User: The target is a bacterial response regulatory domain-containing protein: MTFKNMLKKILIADDDPGIVDAVEMMLNFYGYDVSSTYDGRDALKLSGEELPDLFLLDIWMSGVDGRDICRQLKGNEHTRNIPVLMISASNDIDASARHAGADDFMTKPFDMQQLIDKIENLLDAQQSPAVSLA

The starting minibinder is: RLPLADRLSPRVRREAEDDLRLVIRVRQGYAEEYRALGGRDVEVARRARAARREFIERYERIVAQ

Folding the sequences together gives this model.
């Protein structure tokens, strides 16, 4: 048994490989288990143990709208409780991201500490293992 | 085992965090240029993963000493 089995898992969906690698590098440094895709539709194909503890979604991924992906994740009983943090190059996107069900949003360019703080806040809000249901 | 962030001394951790801030800033700027160039995503990804490997090896080596 290794400590790696207790890592929080994050899926990043962004079509920019440099951004994806930089975010993976940073999140791994802080102890997150990161998986990535350049196509946000891959997030919809996950099930069971593949599911992350948080989705990090870019809004625009080569013709795929991350808000549509978010909407579908929140409509699925297996994924609706997984927090979604959306990232956008546009300052005026926050209302549409929240309408799609996003739990939080962030604009590009983003600061490393801002991203970490938002991820930590969303994951802390999800600290409710099923065993605590009385 | 604990993540690198928790295994480094405060001073070395700050150095590693400064490296990460720079990588993230550069990659966001480079992403715009990358899209304008239209066809180099395999080479950019390859260079990025090599830089990630070097970062991890450097700081893991420090922790092992």
């Amino acid at each position: 048994m290794t400590f790696k089995n207790m890592l929080k898992k994050i899926l990043i969906a962004d079509d920019d490989p440099g951004i994806v690698d930089a975010v993976e590098m940073m999140l791994n440094f802080y102890g997150y288990d990161v998986s990535s895709t350049y196509d946000g539709r891959d997030a919809l194909k996950l099930s069971g143990e593949e599911l992350p503890d948080l989705f990090l979604l870019d809004i625009w991924m080569s013709g795929v709208d991350g808000r549509d992906i978010c909407r579908q994740l929140k409509g699925n009983e297996h994924t609706r409780n997984i927090p979604v943090l959306m990232i956008s190059a546009s300052n005026d996107i926050d209302a549409s991201a929240r309408h799609a069900g996003a739990d939080d949003f962030m604009t590009k360019p983003f600061d490393m500490q801002q991203l970490i703080d938002k991820i930590e806040n969303l994951l802390d809000a999800q600290q409710s293992p099923a065993v605590s249901l009385a | 085992r604990l993540p690198l962030a928790d295994r480094l001394s405060p001073r070395v951790r700050r150095e590693a965090e400064d490296d990460l801030r720079l990588v993230i800033r550069v990659r966001q700027g480079y992403a715009e240029e990358y899209r304008a160039l239209g066809g180099r995503d395999v080479e950019v990804a390859r260079r990025a993963r090599a830089a990630r490997r070097e970062f991890i090896e450097r700081y893991e080596r420090i922790v092992a000493q």

How does it sit on the target?

Expert: Its first helix lays L20, V23 and I24 across a hydrophobic patch formed by target A22, M25, M26, F29 and M112. Binder E17 hydrogen-bonds to target Y30, and binder Q28 to the backbone of target F110. The opening loop rests against target F29 and Y30, while binder R27 and, from the second helix, R52 form salt bridges with target D21. These structures, like every verdict on whether a change helps, hurts or leaves binding alone, are computed rather than measured.

User: Each round builds on the incumbent, the best design so far. What does A5G do?

Expert: A5G is predicted to weaken binding. This loop residue keeps its backbone hydrogen bond to target F29 but stops packing against F29 and Y30, suggesting that even a methyl group is useful beside those rings.

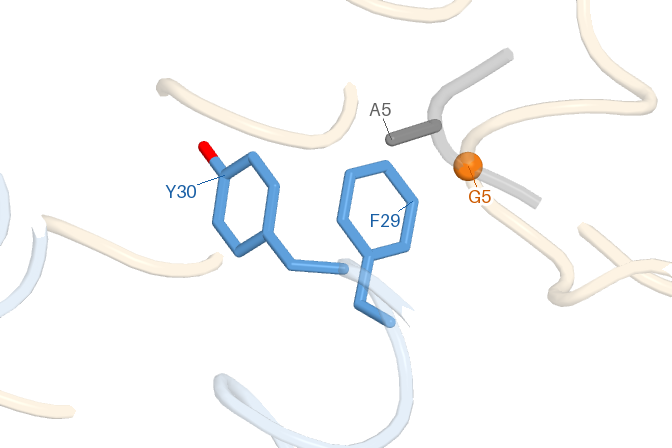
A5G beside target F29 and Y30, with the old side chain gray, the new residue orange and the target's residues blue. In every panel, a dashed line is a polar contact in that particular model; some don't hold up in repeat predictions, and the text doesn't count them.

User: What about P3W, in the same loop?

Expert: P3W ranks far lower. Proline rests on target Y30 and G31, whereas the tryptophan variant cannot be placed reliably. Added bulk or lost rigidity could be responsible.

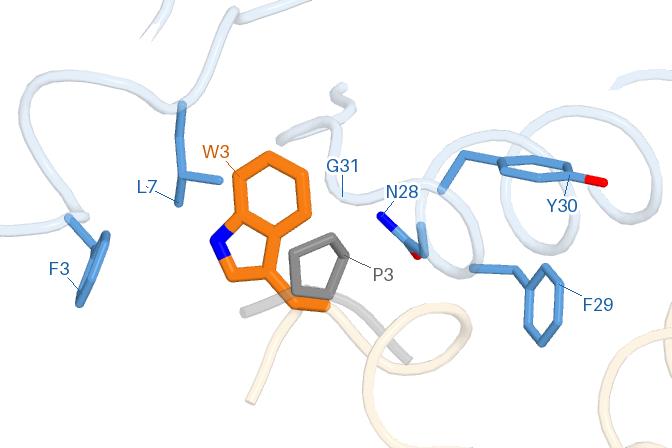
P3W with target N28, F29, Y30 and G31.

User: And Y34H, in the first helix?

Expert: Y34H ranks about level, so the incumbent stays. Tyrosine touches target P17 and histidine finds no lasting partner, so that contact seems to matter little.

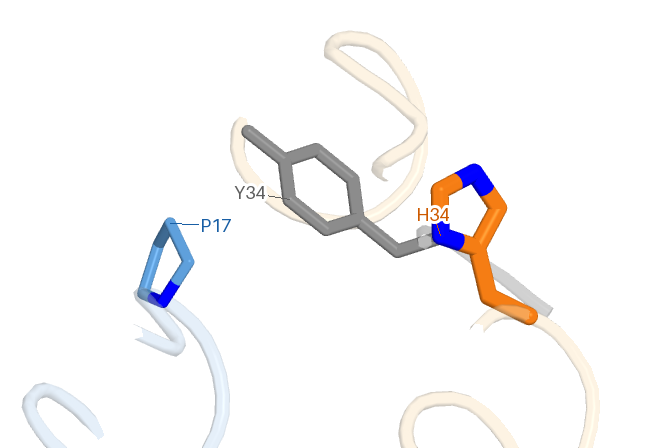
Y34H with target P17.

User: How does P3V fare?

Expert: The calculation disfavors P3V. Valine meets target F29 instead of Y30 and G31, and binder L4 loses its contact with F29. Both replacements tried here suggest that proline holds the loop in a useful shape.

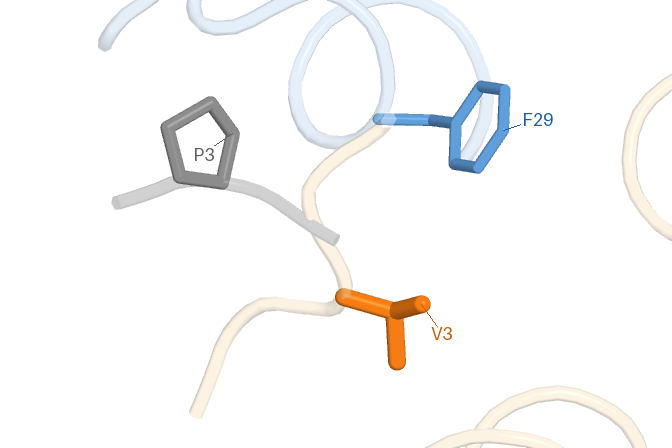
P3V near target F29, with the old binder overlaid on the new pose.

User: What happens with I24L?

Expert: I24L is predicted to strengthen binding and becomes the incumbent. Isoleucine, in the first helix, contacts target A22, M26 and M112; leucine keeps M112 and reaches F110 and D111 in the target's loop. Branching farther from the backbone probably fits this spot better.

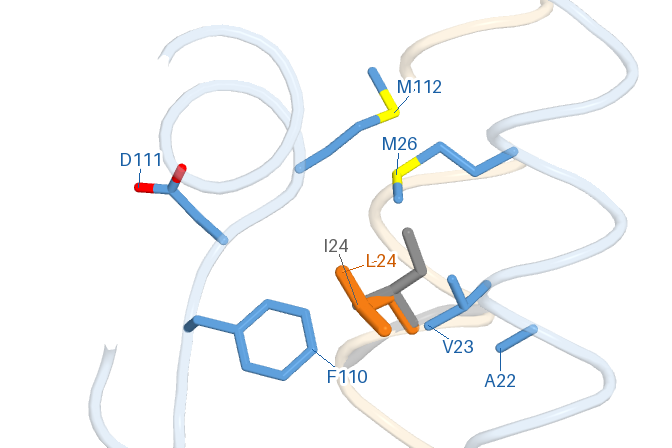
I24L among target A22, M26, F110, D111 and M112.

User: And I56R, in the second helix?

Expert: I56R ranks lower and is dropped. Neither side chain engages the target consistently in this design, so the contacts offer no explanation.

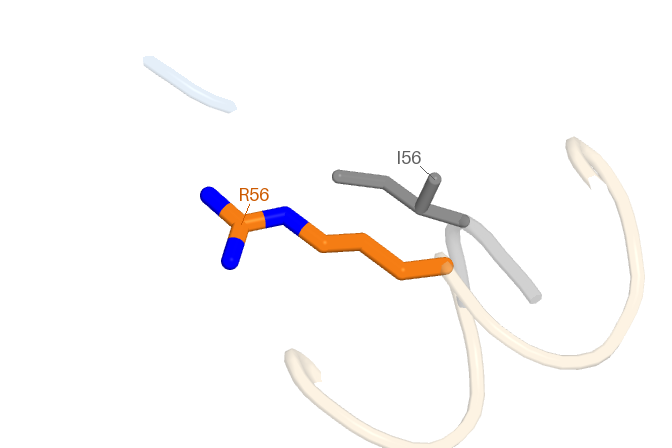
I56R, with no target residue near enough to draw.

User: What does L24V/R27L do?

Expert: L24V/R27L leaves predicted binding about the same and is not kept. Valine touches target M26 instead of the F110 to M112 stretch. Leucine at 27 still lies against target D21 and A22, but lacks arginine's salt bridge to D21 and hydrogen bond to the G18 backbone. The effects may offset each other, but this round cannot separate them.

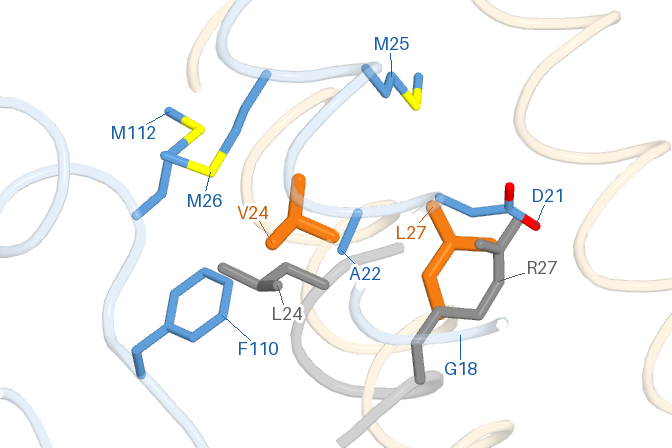
L24V/R27L with target G18, D21, A22, M26, F110 and M112.

User: And L20F/Q28I?

Expert: L20F/Q28I is strongly disfavored by the calculation, and no dependable pose emerges. Binder L20 sits in the hydrophobic patch, where a ring might be crowded, and isoleucine cannot reproduce a glutamine side chain's hydrogen bond to target F110. Either change, or both, could be at fault.

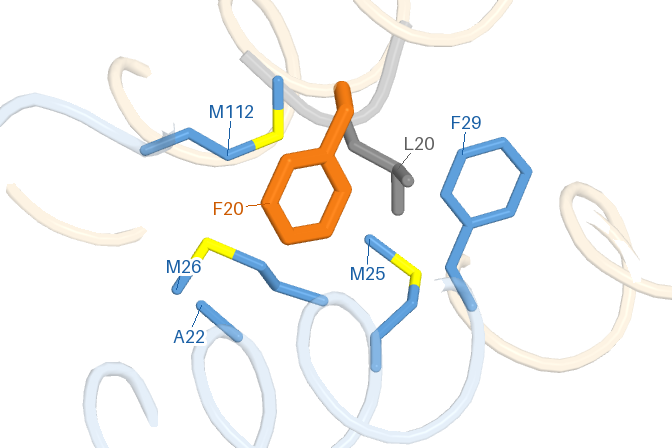
L20F with target A22, M25, M26, F29 and M112.

User: What about A5E?

Expert: A5E is predicted to weaken binding greatly. Glutamate retains the backbone hydrogen bond to target F29 and the packing with F29 and Y30, so the contacts don't account for it. Holding a charge against those rings may be costly.

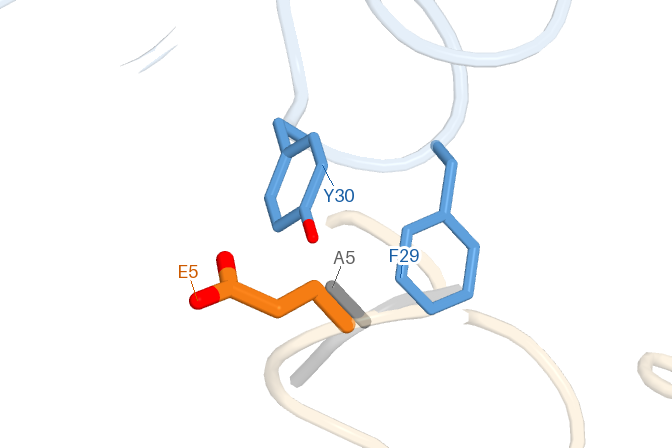
A5E beside target F29 and Y30.

User: How does R13A compare?

Expert: R13A ranks lower. This first-helix arginine only grazes target F29 and Y30, and alanine just brushes F29. Such faint contacts leave the cause unclear.

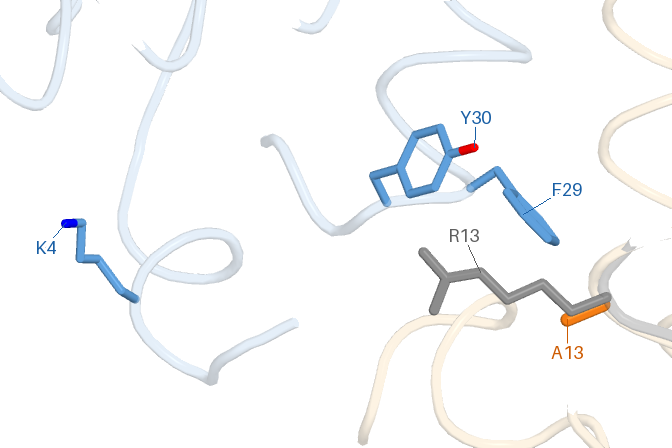
R13A with target K4, F29 and Y30.

User: What does R27Q do?

Expert: R27Q is favored by the calculation and joins I24L in the incumbent. Glutamine touches only target G18, giving up the hydrogen bond there and the salt bridge to D21. Meanwhile, binder L24 adds contacts with target A22 and M26, so a smaller, neutral residue may let the helix settle better onto the patch.

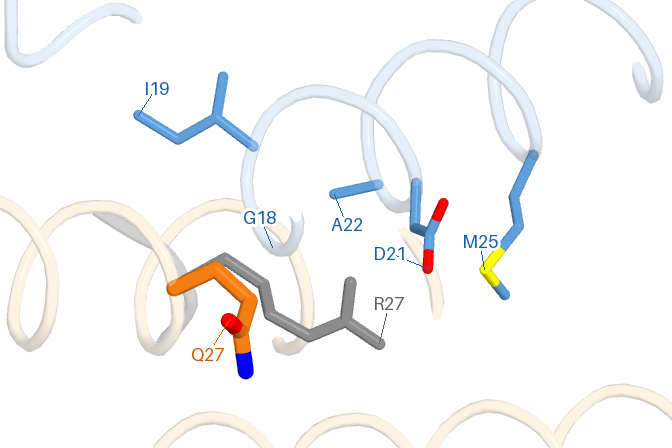
R27Q with target G18, D21 and A22.

User: And its neighbor, Q28K?

Expert: Q28K ranks far lower. Glutamine lies against target I19, P109 and F110 and hydrogen-bonds to the F110 backbone; lysine keeps only P109. The binder shifts, and its L24 loses target D111 and M112. Glutamine appears to anchor the helix to this loop.

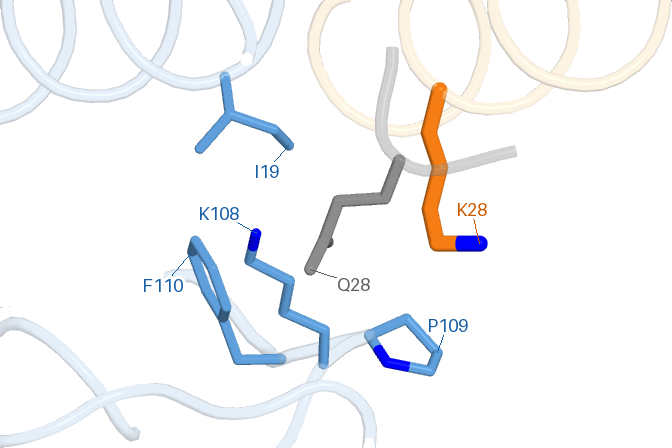
Q28K with target I19, K108, P109 and F110.

User: What happens with R1P/I56R?

Expert: R1P/I56R is predicted to strengthen binding, and both changes carry forward. Position 1 has no stable target contact either way. Binder I56 now touches target M25, and arginine keeps that contact while taking over the salt bridge to target D21 from binder R52. I56R alone ranks lower when binder R27 also pairs with D21, so removing R27 may have made room for it. A contribution from R1P cannot be excluded.

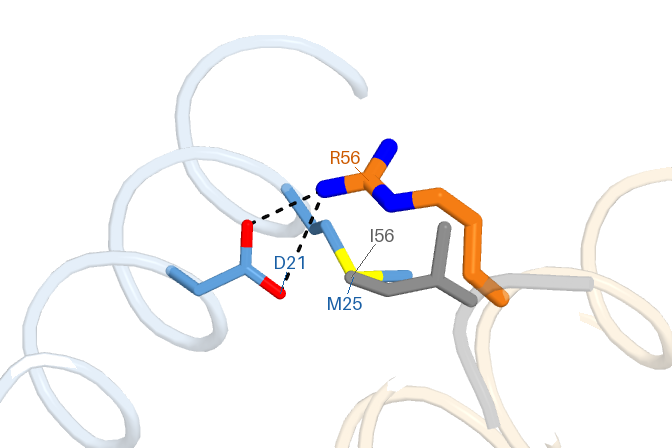
I56R with target D21 and M25.

User: What about E17S?

Expert: The calculation disfavors E17S. Glutamate stretches along target F29, Y30 and M112 and hydrogen-bonds to Y30. Serine hardly reaches them and is probably too short to make that bond.

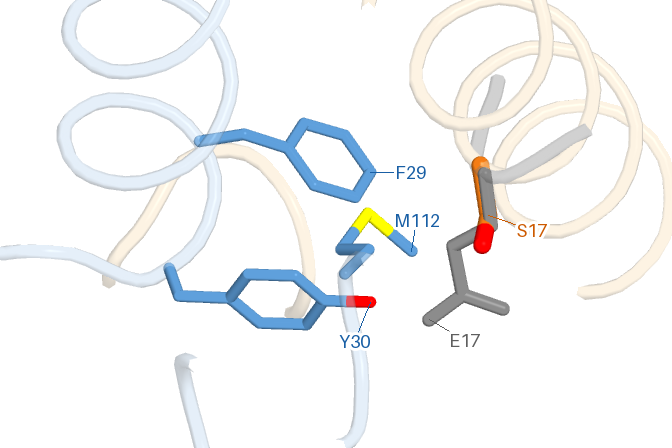
E17S with target F29, Y30 and M112.

User: And Y59F, in the second helix?

Expert: Y59F ranks about the same and is not adopted. In the incumbent, tyrosine lies against target M25 and F29. Phenylalanine does too, so the hydroxyl looks dispensable.

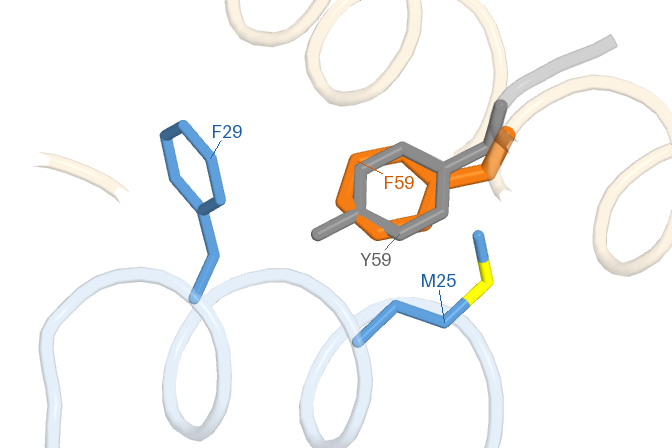
Y59F with target M25 and F29.

User: How about S9P/Y59F?

Expert: With S9P/Y59F, predicted binding is essentially unchanged, and the incumbent stands. Loop position 9 makes no persistent target contact as serine or proline, and the ring at 59 keeps the same partners.

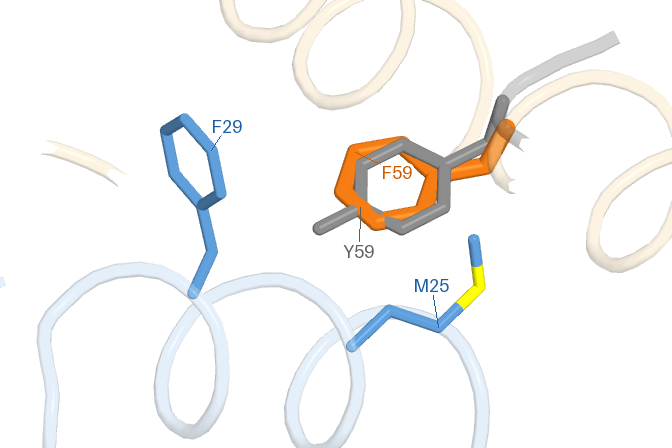
Y59F, from S9P/Y59F, beside target M25 and F29.

User: What does Q27N do?

Expert: Q27N ranks about level, so glutamine stays. Both amides touch target G18, suggesting that the exact length matters little.

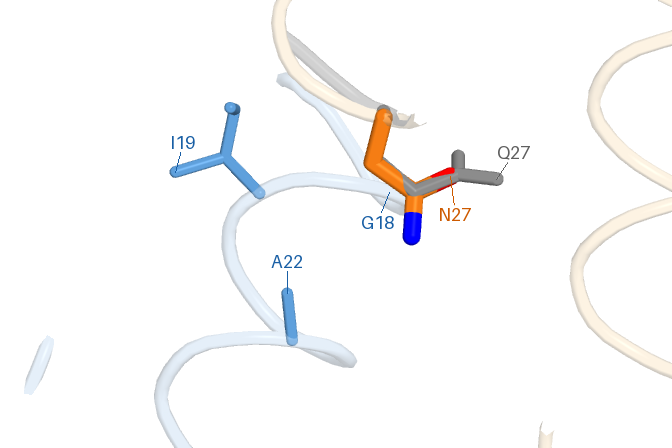
Q27N with target G18, I19 and A22.

User: And Q27L/Y59V?

Expert: Q27L/Y59V is predicted to weaken binding sharply. Leucine still meets target G18, but valine loses the ring's contacts with target M25 and F29, and binder L24 lets go of target A22. The missing ring is a plausible cause, though neither change is tested alone.

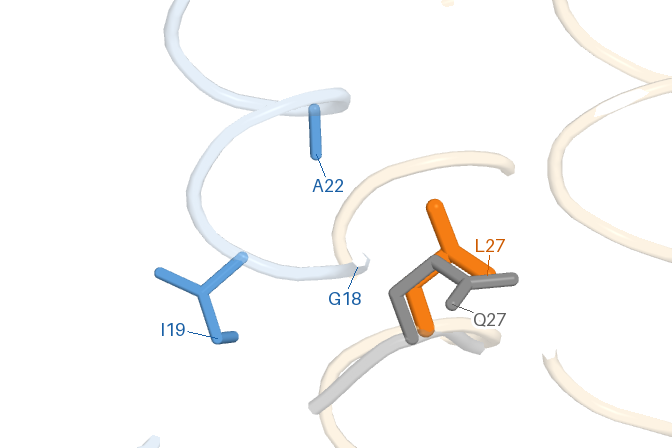
Q27L with target G18, I19 and A22.

User: What about E17V/L20F?

Expert: E17V/L20F ranks far lower. Valine keeps only target M112, losing F29 and the hydrogen bond and packing with Y30. Phenylalanine retains target M25, M26 and F29 and adds M112, but binder V23 and L24 come away from target A22. The ring may prop the helix up, although its effect cannot be separated from that of E17V.

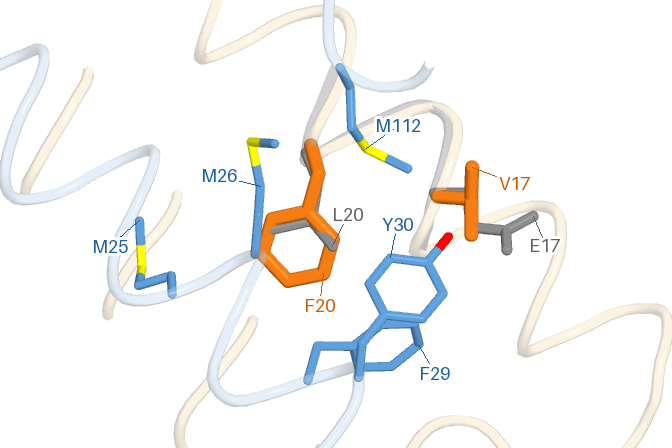
E17V/L20F with target M25, M26, F29, Y30 and M112.

User: Which design comes out best overall?

Expert: R1P/I24L/R27Q/I56R ranks far higher than the start, with a confidently predicted interface: PLPLADRLSPRVRREAEDDLRLVLRVQQGYAEEYRALGGRDVEVARRARAARREFRERYERIVAQ

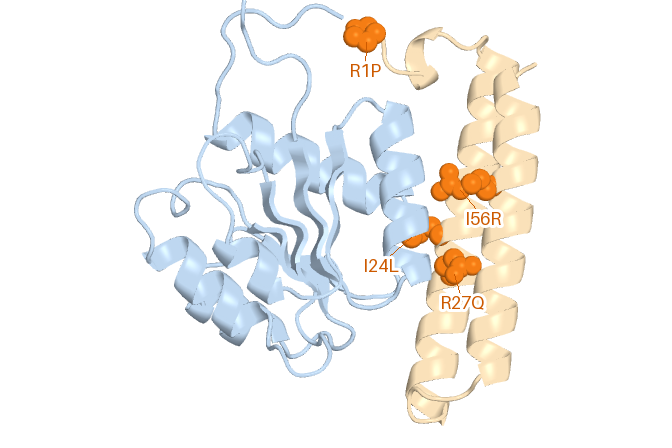
The final complex, with the target pale blue, the binder pale orange and side chains that differ from the start as orange spheres.

User: So what does this target want from a binder?

Expert: The predictions favor close-fitting hydrophobic cover over target A22, M25, M26, F29 and M112. The binder supplies it with leucines at 20 and 24 and an aromatic ring at 59, where tyrosine and phenylalanine do about equally well. Around that core, they favor long polar side chains that reach specific partners: binder E17 for target Y30, and binder Q28 for the backbone of target F110. In the binder's loop, P3 and A5 suit the surface around target F29 and Y30.

Near target G18 and D21, the favored arrangement is a neutral amide at binder 27 with arginine at 56 supplying the salt bridge, though that arginine's gain is seen only alongside R1P. Binder positions 9 and 34 appear to tolerate the changes tried.

The calculations argue against tryptophan or valine at 3, glycine or glutamate at 5, alanine at 13, serine at 17 and lysine at 28. Phenylalanine at 20 and loss of the ring at 59 also look risky, but that evidence comes only from paired changes.